Substitutions in a minibinder against a SpoOB alpha-helical domain-containing protein

The target sequence, from a Bacillota protein: MLSNLLYKDAGRIQDGVELLSSILLRYGEVGSVNYWREQHALKFTFMIQQHQEVSSLREILKPALEFFHQLEGSSMRFFDLACRSEENVCVITITRDIESMTQREVGLIVELIKGKYKKQLFYDELYLPEDEQIFQEEMITQMLHSIHNDDIDKNVVVLREEGRVLVFRS

The starting 64-residue binder: SIMYYIEYEDGERSERIIEVGREVVRRAVKLGLSDEETLQELKRALSKLPNGEKIIVEMYEIKV

Co-folded model of the target and the binder:
Amino acid sequence: MLSNLLYKDAGRIQDGVELLSSILLRYGEVGSVNYWREQHALKFTFMIQQHQEVSSLREILKPALEFFHQLEGSSMRFFDLACRSEENVCVITITRDIESMTQREVGLIVELIKGKYKKQLFYDELYLPEDEQIFQEEMITQMLHSIHNDDIDKNVVVLREEGRVLVFRS
Amino acid sequence: SIMYYIEYEDGERSERIIEVGREVVRRAVKLGLSDEETLQELKRALSKLPNGEKIIVEMYEIKV
């Protein structure tokens, strides 16, 4: 457990590690989460077993997120979708501005990716108790609401690999 | 991207960090390295990136 990084004091939230770690803990489908300081954006990666057409994903994802924000009375400042091929996997990167992002939107993105790729999607099978899932969702919500773009002064990368979480601050 | 071949963009640097991190950890597990040995290999590999010696790296086990 990343209990050392899951601190409830609001001051600890400002370096971004707790937010990014909470996303990885709640969503085993997410391979990494990056805070891109220069653009005030979050990048989410997903790994898929086979080379896949990204254009069909964009046709599903962008309209769904735009509709979600219309219902919430908000709008995305920007959205980007990229795919690159590695040896036996496709790495999908979704970039969103952090200002308009919500925990519910993160959940929607994950569910759309799961629905499209199903068994082709790599994921960590976490036996996260329901109360811990709710706790992580509440932490993500609180931290997204309280985060100010100027409060995180470093780029932060959090990734999972081989049962480990790696944290890089630069 | 603006002056791509002249300057690094932070987004592309993050992708390089992710690649290095995953490669090192996969190799460390295959070779049976300790967590301490793995962390030292991470620091060494990251130092080869531009300003890589300034990257703060931590590694944790996932427990649920």

The site centered on the target strand that runs from Arg164 to Ser170. The binder's own strand paired with it through backbone hydrogen bonds from Ile56, Glu58 and Tyr60, while the binder's second helix lay across the target's Val157, Leu159, Glu161, Leu166 and Phe168. Each design was built on the best so far, the incumbent, and compared with it. All structures and effects came from computational prediction, not measurement.

Given V57L, the first design was expected to fall far short of the incumbent in binding the target. Val57, in the binder's strand, rested against the target's Phe168, and leucine did too, although the binder's Lys63 lost touch with the target's Met1. These contacts did not explain so large a drop. Valine branches at its first side-chain carbon, which favors strands, and the longer leucine may have fitted less well.

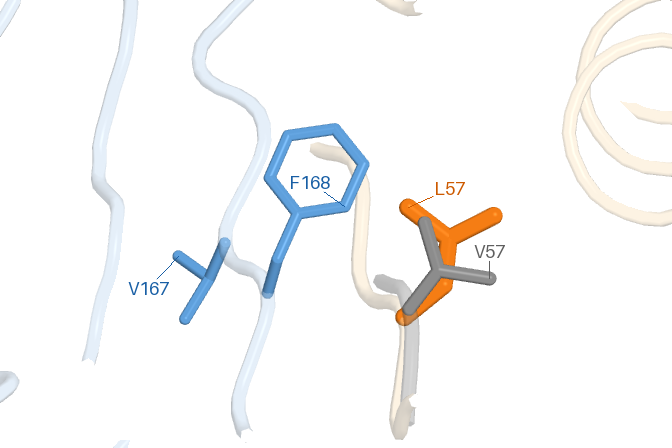
V57L beside the target's Val167 and Phe168, with the old side chain in gray, the new one in orange and target residues in blue. Only one of the repeated predictions is pictured each time, with dashes for its possible hydrogen bonds; the text goes by what most predictions agree on, which may be fewer bonds.

The substitution I62T lowered predicted affinity. Ile62, in the loop after the binder's strand, leaned on the target's Gly163, Arg164 and Val165. Threonine kept the backbone hydrogen bond to Gly163 and added one from its hydroxyl, but no longer reached Arg164. The new bond apparently did not repay the loss of nonpolar surface.

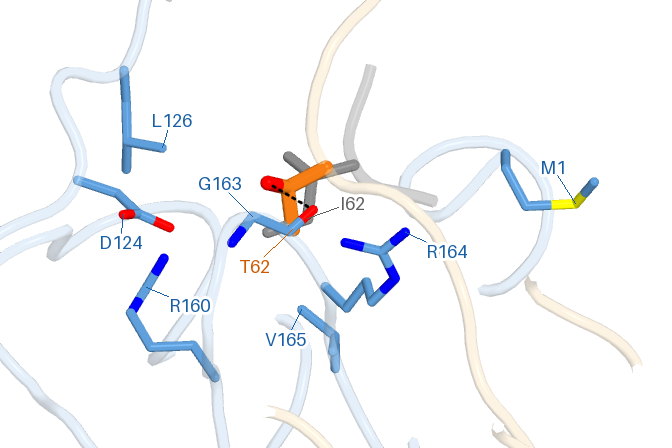
I62T with the target's Arg160, Gly163, Arg164 and Val165.

In silico, I17Y+I56M+V64A weakened binding. On the binder's second helix, tyrosine failed to keep Ile17's hold on the target's Phe168, and at the end of the chain, alanine gave up Val64's contacts with the target's Leu126 and Leu128. Met56 preserved the backbone bond to Arg169, which needs no particular side chain. The binder also shifted on the target. Lost hydrophobic packing was a plausible cause, though no one substitution could be blamed.

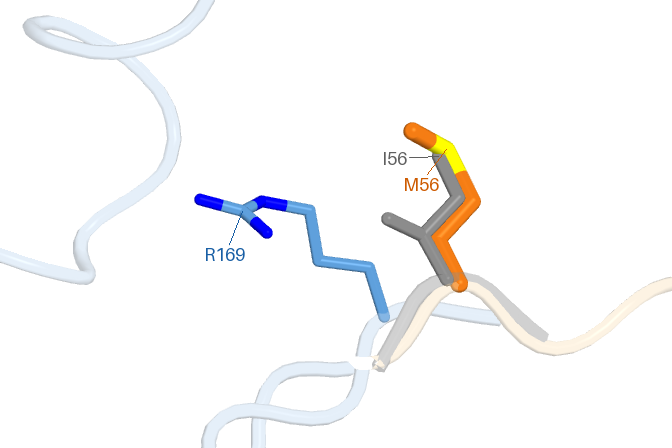
I56M next to the target's Arg169.

For the binder carrying V25P+R26F+Y60F, predicted association was strongly disfavored, and no reliable binding arrangement emerged. In the incumbent's second helix, Val25 had touched the target's Glu161, Glu162 and Leu166, and Arg26 had formed a salt bridge with Glu161. Proline tends to break a helix, and phenylalanine cannot pair with a charge. Y60F, in the strand, removed only a hydroxyl, but its share of the effect was unknown.

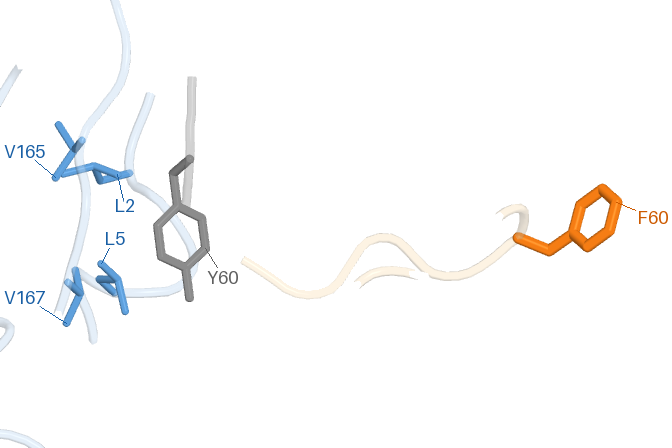
Y60F, overlaid on the earlier pose, among the target's Leu2, Leu5, Val165 and Val167.

With G11H+R22E+E58D, the design was expected to bind far less well than the incumbent, and it could not be placed on the target with confidence. The binder's Arg22 had bridged from its helix to the target's Glu161 and bonded to the backbone of Gly31, so a glutamate there probably brought repulsion. Aspartate shortened the strand side chain that had reached the target's Arg169, and histidine added bulk where Gly11 had grazed Trp36 and Lys43. Any of these could have contributed.

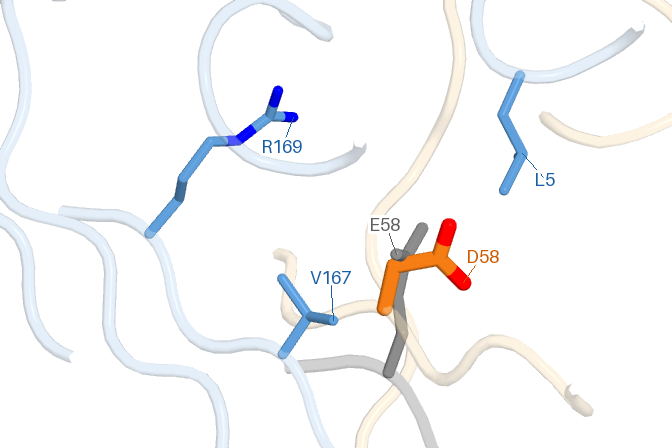
E58D near the target's Leu5, Val167 and Arg169.

The combination I18A+V25A+L42W sharply lowered predicted affinity and left the binder's position uncertain. The alanines trimmed side chains on the second helix, where Ile18 had covered the target's Val157 and Leu159, and Val25 had met Leu166. Tryptophan replaced Leu42 of the third helix, which also touched the target's Leu166. Together they may have opened cavities in one part of this hydrophobic patch while crowding another.

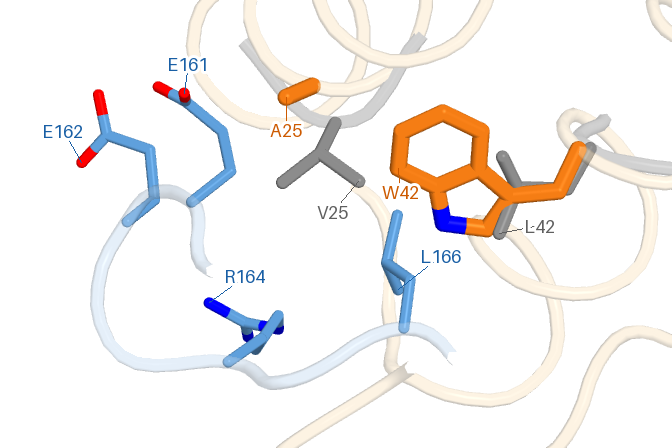
V25A and L42W, overlaid on the earlier pose, with the target's Glu161, Glu162, Arg164 and Leu166.

By computation, E58I greatly reduced affinity. Isoleucine retained the strand's backbone bond to the target's Val167, but the salt bridge from Glu58 to the target's Arg169 was gone, and the binder moved. Isoleucine normally suits a strand, so the result suggested that this position needed a charged side chain long enough to approach the arginine. The earlier design with the shorter aspartate was consistent with that reading.

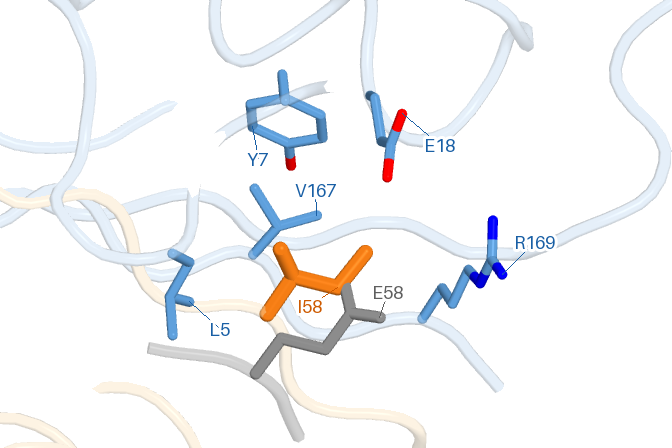
E58I with the target's Leu5, Tyr7, Val167 and Arg169.

For the binder carrying E19K, modelled association was about on par with the incumbent, which stayed in place. Glu19, on the second helix, had formed a salt bridge with the target's Arg84 but also sat near the like-charged Glu86. Lysine engaged neither steadily, so an attraction and a repulsion may have been lost together. The binder's Asp10 also let go of the target's Asn155, suggesting that this contact was dispensable.

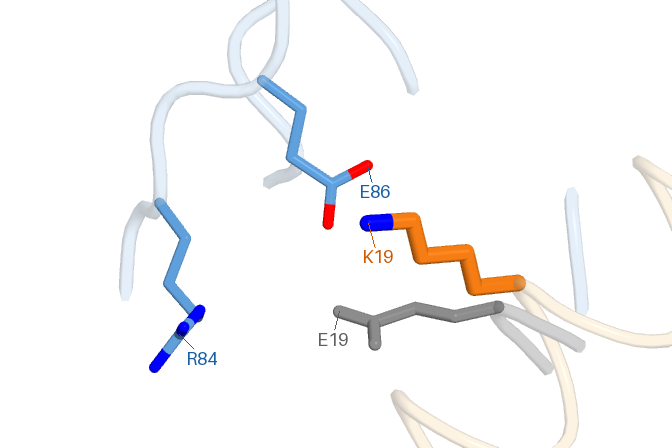
E19K near the target's Arg84 and Glu86.

Given Y60L, the design was expected to trail the incumbent in binding. The binder's Tyr60 had reached from the strand to the target's Leu2 and Leu5, as well as Val167. Leucine kept the backbone bond to Val165 and touched both valines, but not the target's leucines, and the binder's Ile62 lost its backbone bond to Gly163. A large ring seemed better able to span this surface.

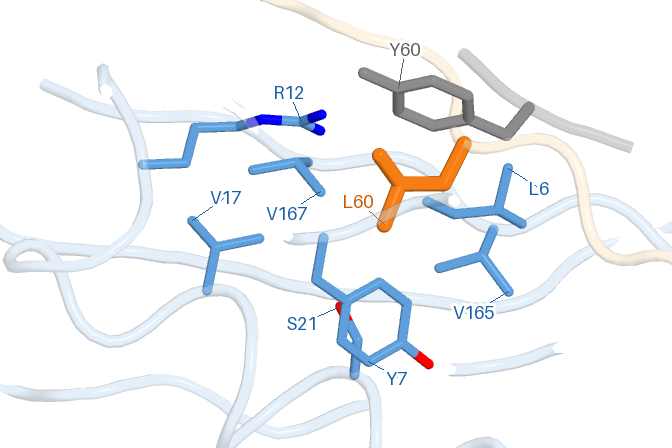
Y60L with the target's Leu6, Tyr7, Val165 and Val167.

The combination E19R+G21A+K63P raised predicted affinity and became the incumbent. Arg19 formed a salt bridge with the target's Glu86, though it lay near the like-charged Arg84. Where Gly21 had only brushed the target, alanine's methyl group settled against Leu159 and Phe168, and alanine also stabilizes a helix better than glycine. Pro63 kept the contact with the target's Met1, added Leu5 and may have stiffened the binder's tail. Nearby, the binder's Ile62 gained the target's Leu25 and Arg160, while a few hydrophobic contacts elsewhere lapsed. The credit could not be divided among the substitutions, and all were carried forward.

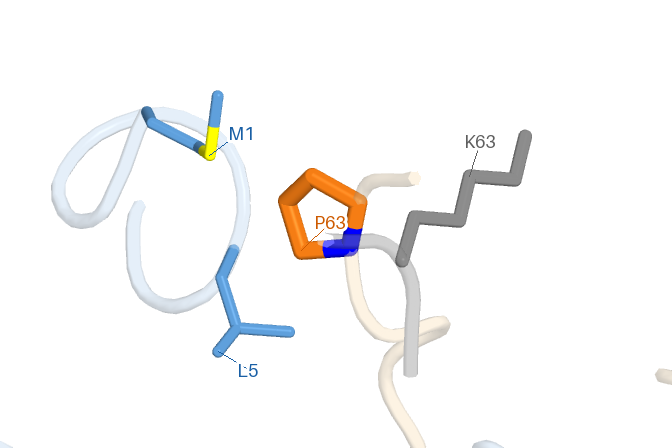
K63P against the target's Met1 and Leu5.

In silico, E15S+R19Q+I62W caused a large loss of affinity. On the binder's helix, serine reduced Glu15's salt bridge with the target's Arg84 to a hydrogen bond, and glutamine gave up Arg19's bridge to Glu86. Trp62 reached the target's Leu24 but lost Arg164 and the backbone bond to Gly163. Since lysine at position 19 had been tolerated without a bridge, the other changes were the likelier suspects, though neither was isolated.

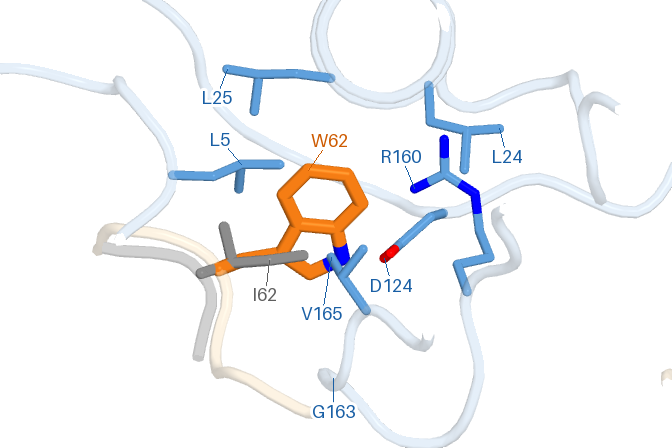
I62W among the target's Leu24, Leu25, Arg160, Gly163 and Val165.

For the binder carrying R13Y, computed association was much less favorable than for the incumbent. Arg13, early in the second helix, had only skimmed the target's Ser170, and tyrosine made no lasting contact. Farther away, the binder's Ala21 lost the target's Leu159, and Ile62 lost Leu25 and Arg160. The local contacts did not account for the drop, so the effect may have been indirect.

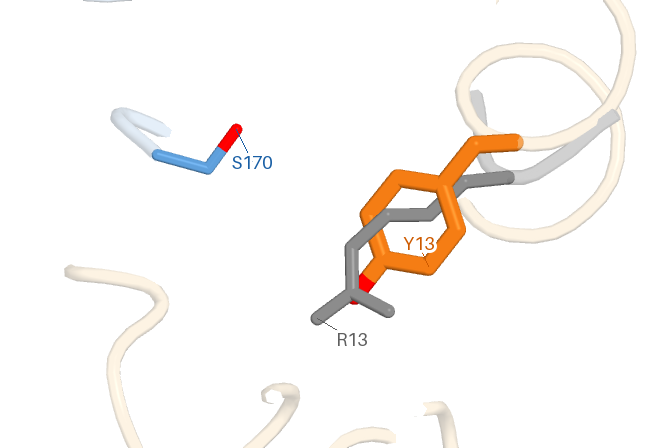
R13Y near the target's Ser170.

With D10E+R22N+V57I, the design was expected to fall well below the incumbent in binding, and it found no dependable position on the target. The binder's Arg22 had bonded to the backbones of the target's Gly31 and Arg160, lain along Leu159 and paired with Glu161. Short, neutral asparagine was unlikely to do all of that. The design also lengthened the binder's acidic side chain at position 10 and enlarged the one touching the target's Phe168 at position 57, so the cause remained open.

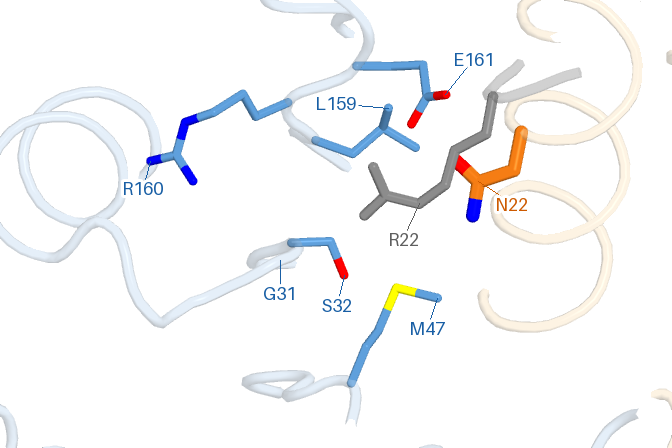
R22N with the target's Gly31, Leu159, Arg160 and Glu161.

On its own, D10E lowered predicted affinity. Asp10, at the start of the binder's second helix, sat near the target's like-charged Glu38. The longer glutamate formed a hydrogen bond with Asn155, but the binder's Ala21 and Arg22 came away from Leu159, and Arg22 lost its bond to Arg160. A gain at the edge seemed to come at the center's expense. The drop was smaller than in the preceding design, implying that R22N, V57I or both had added to it.

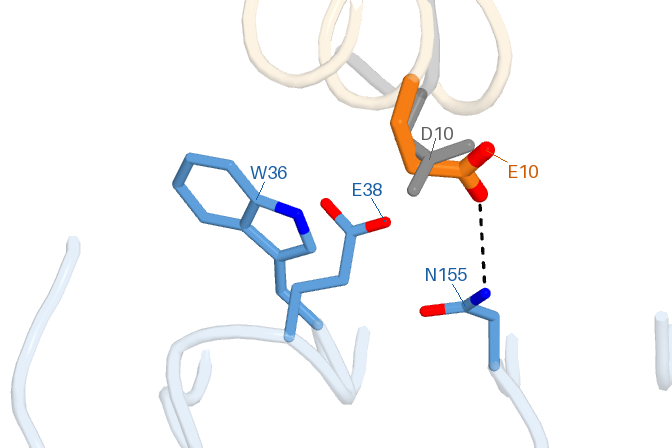
D10E with the target's Trp36, Glu38 and Asn155.

By computation, S14E+A21S+R26N weakened binding severely, leaving no trustworthy arrangement of the complex. All three positions lay on the binder's second helix. Ser14 had hardly touched the target's Asn34 and Val157. Serine at position 21 would put a hydroxyl against the target's nonpolar Leu159 and Phe168, and asparagine removed the charge that Arg26 had offered to Glu161. Both new side chains also favor helices less than those they replaced.

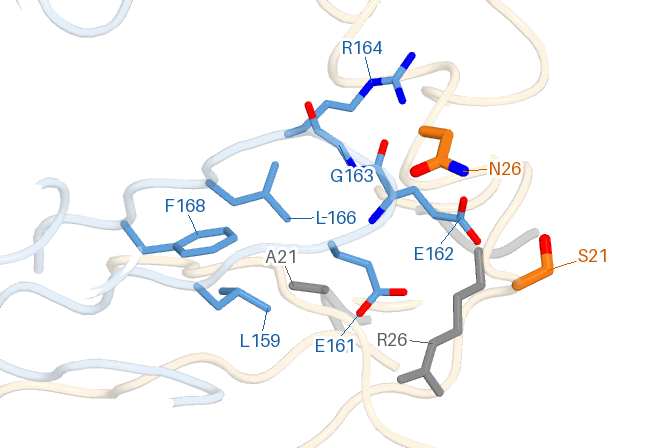
A21S and R26N, overlaid on the earlier pose, with the target's Leu159, Glu161, Leu166 and Phe168.

For the binder carrying I6D, predicted association was favored over the incumbent, and this design took its place. Position 6, in the binder's first helix, made no sustained contact with the target as either isoleucine or aspartate. The one gain was a distant salt bridge between the binder's Glu61 and the target's Arg164. Aspartate may have altered how the binder folded or sat, but the contacts did not show how.

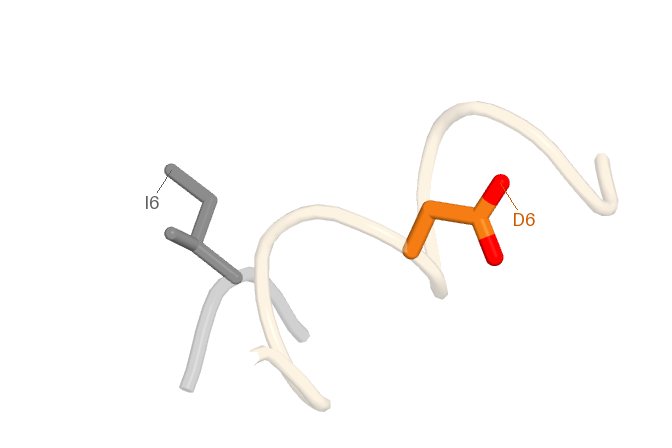
I6D, with the old binder overlaid on the new pose and no target residue close enough to be drawn.

Given S34T+K54L+P63K, the design was expected to bind less well than the new incumbent. All three were binder loop positions. Residue 34 stayed clear of the target and residue 54 only grazed its Arg169, before and after. Lysine at position 63 lost proline's contact with the target's Met1, and the Glu61 salt bridge and the contacts of Ala21 and Arg22 with the target's Leu159 also disappeared. This fitted a useful role for Pro63 without isolating it.

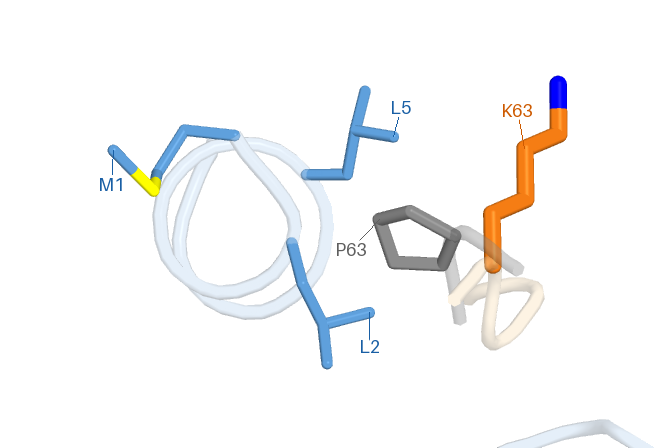
P63K near the target's Met1, Leu2 and Leu5.

The substitution S14E left predicted affinity about unchanged and was not kept. Glutamate lay against the target's Val157, which the binder's Ser14 had scarcely reached, while the binder's Asp10 lost contact with Trp36. This tolerance suggested that A21S, R26N or both had driven the earlier loss with S14E+A21S+R26N, although that design had lacked I6D.

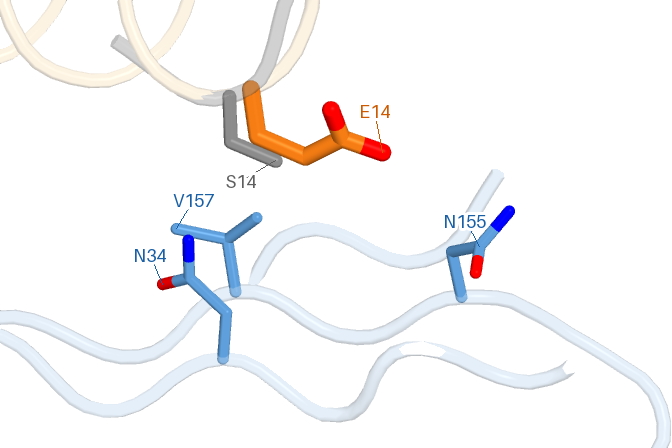
S14E with the target's Asn34, Asn155 and Val157.

The best design overall carried I6D+E19R+G21A+K63P. It was predicted to bind far better than the starting binder, with a confidently modelled interface.

Its sequence: SIMYYDEYEDGERSERIIRVAREVVRRAVKLGLSDEETLQELKRALSKLPNGEKIIVEMYEIPV

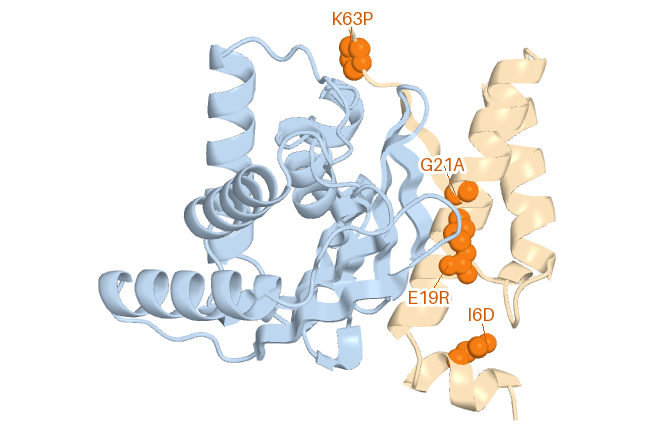
The final complex, with the target in pale blue, the binder in pale orange and the side chains that differ from the start as orange spheres.

The predictions favored a binder that paired its strand with the target's Val165, Val167 and Arg169 and covered Val157, Leu159, Leu166 and Phe168 with closely fitting nonpolar side chains. Single substitutions gave the clearest preferences, all at binder positions: valine over leucine at 57, glutamate over isoleucine at 58, tyrosine over leucine at 60 and isoleucine over threonine at 62. The reason for Glu58 remained uncertain, as its salt bridge was absent from the final model.

Combined substitutions gave less direct support for Ile17, Ile18, Ala21 and Val25 on the binder's second helix, Arg22 and Arg26 facing the target's Glu161, Glu15 facing Arg84, and Pro63 against Met1. Binder positions 14 and 19 tolerated some change, while Asp6, Asp10 and Arg13 were preferred despite little direct contact. The predictions argued against proline within the second helix, against shrinking or overfilling the hydrophobic patch, against removing the positive charges near Glu161, and against trading nonpolar packing for an extra hydrogen bond.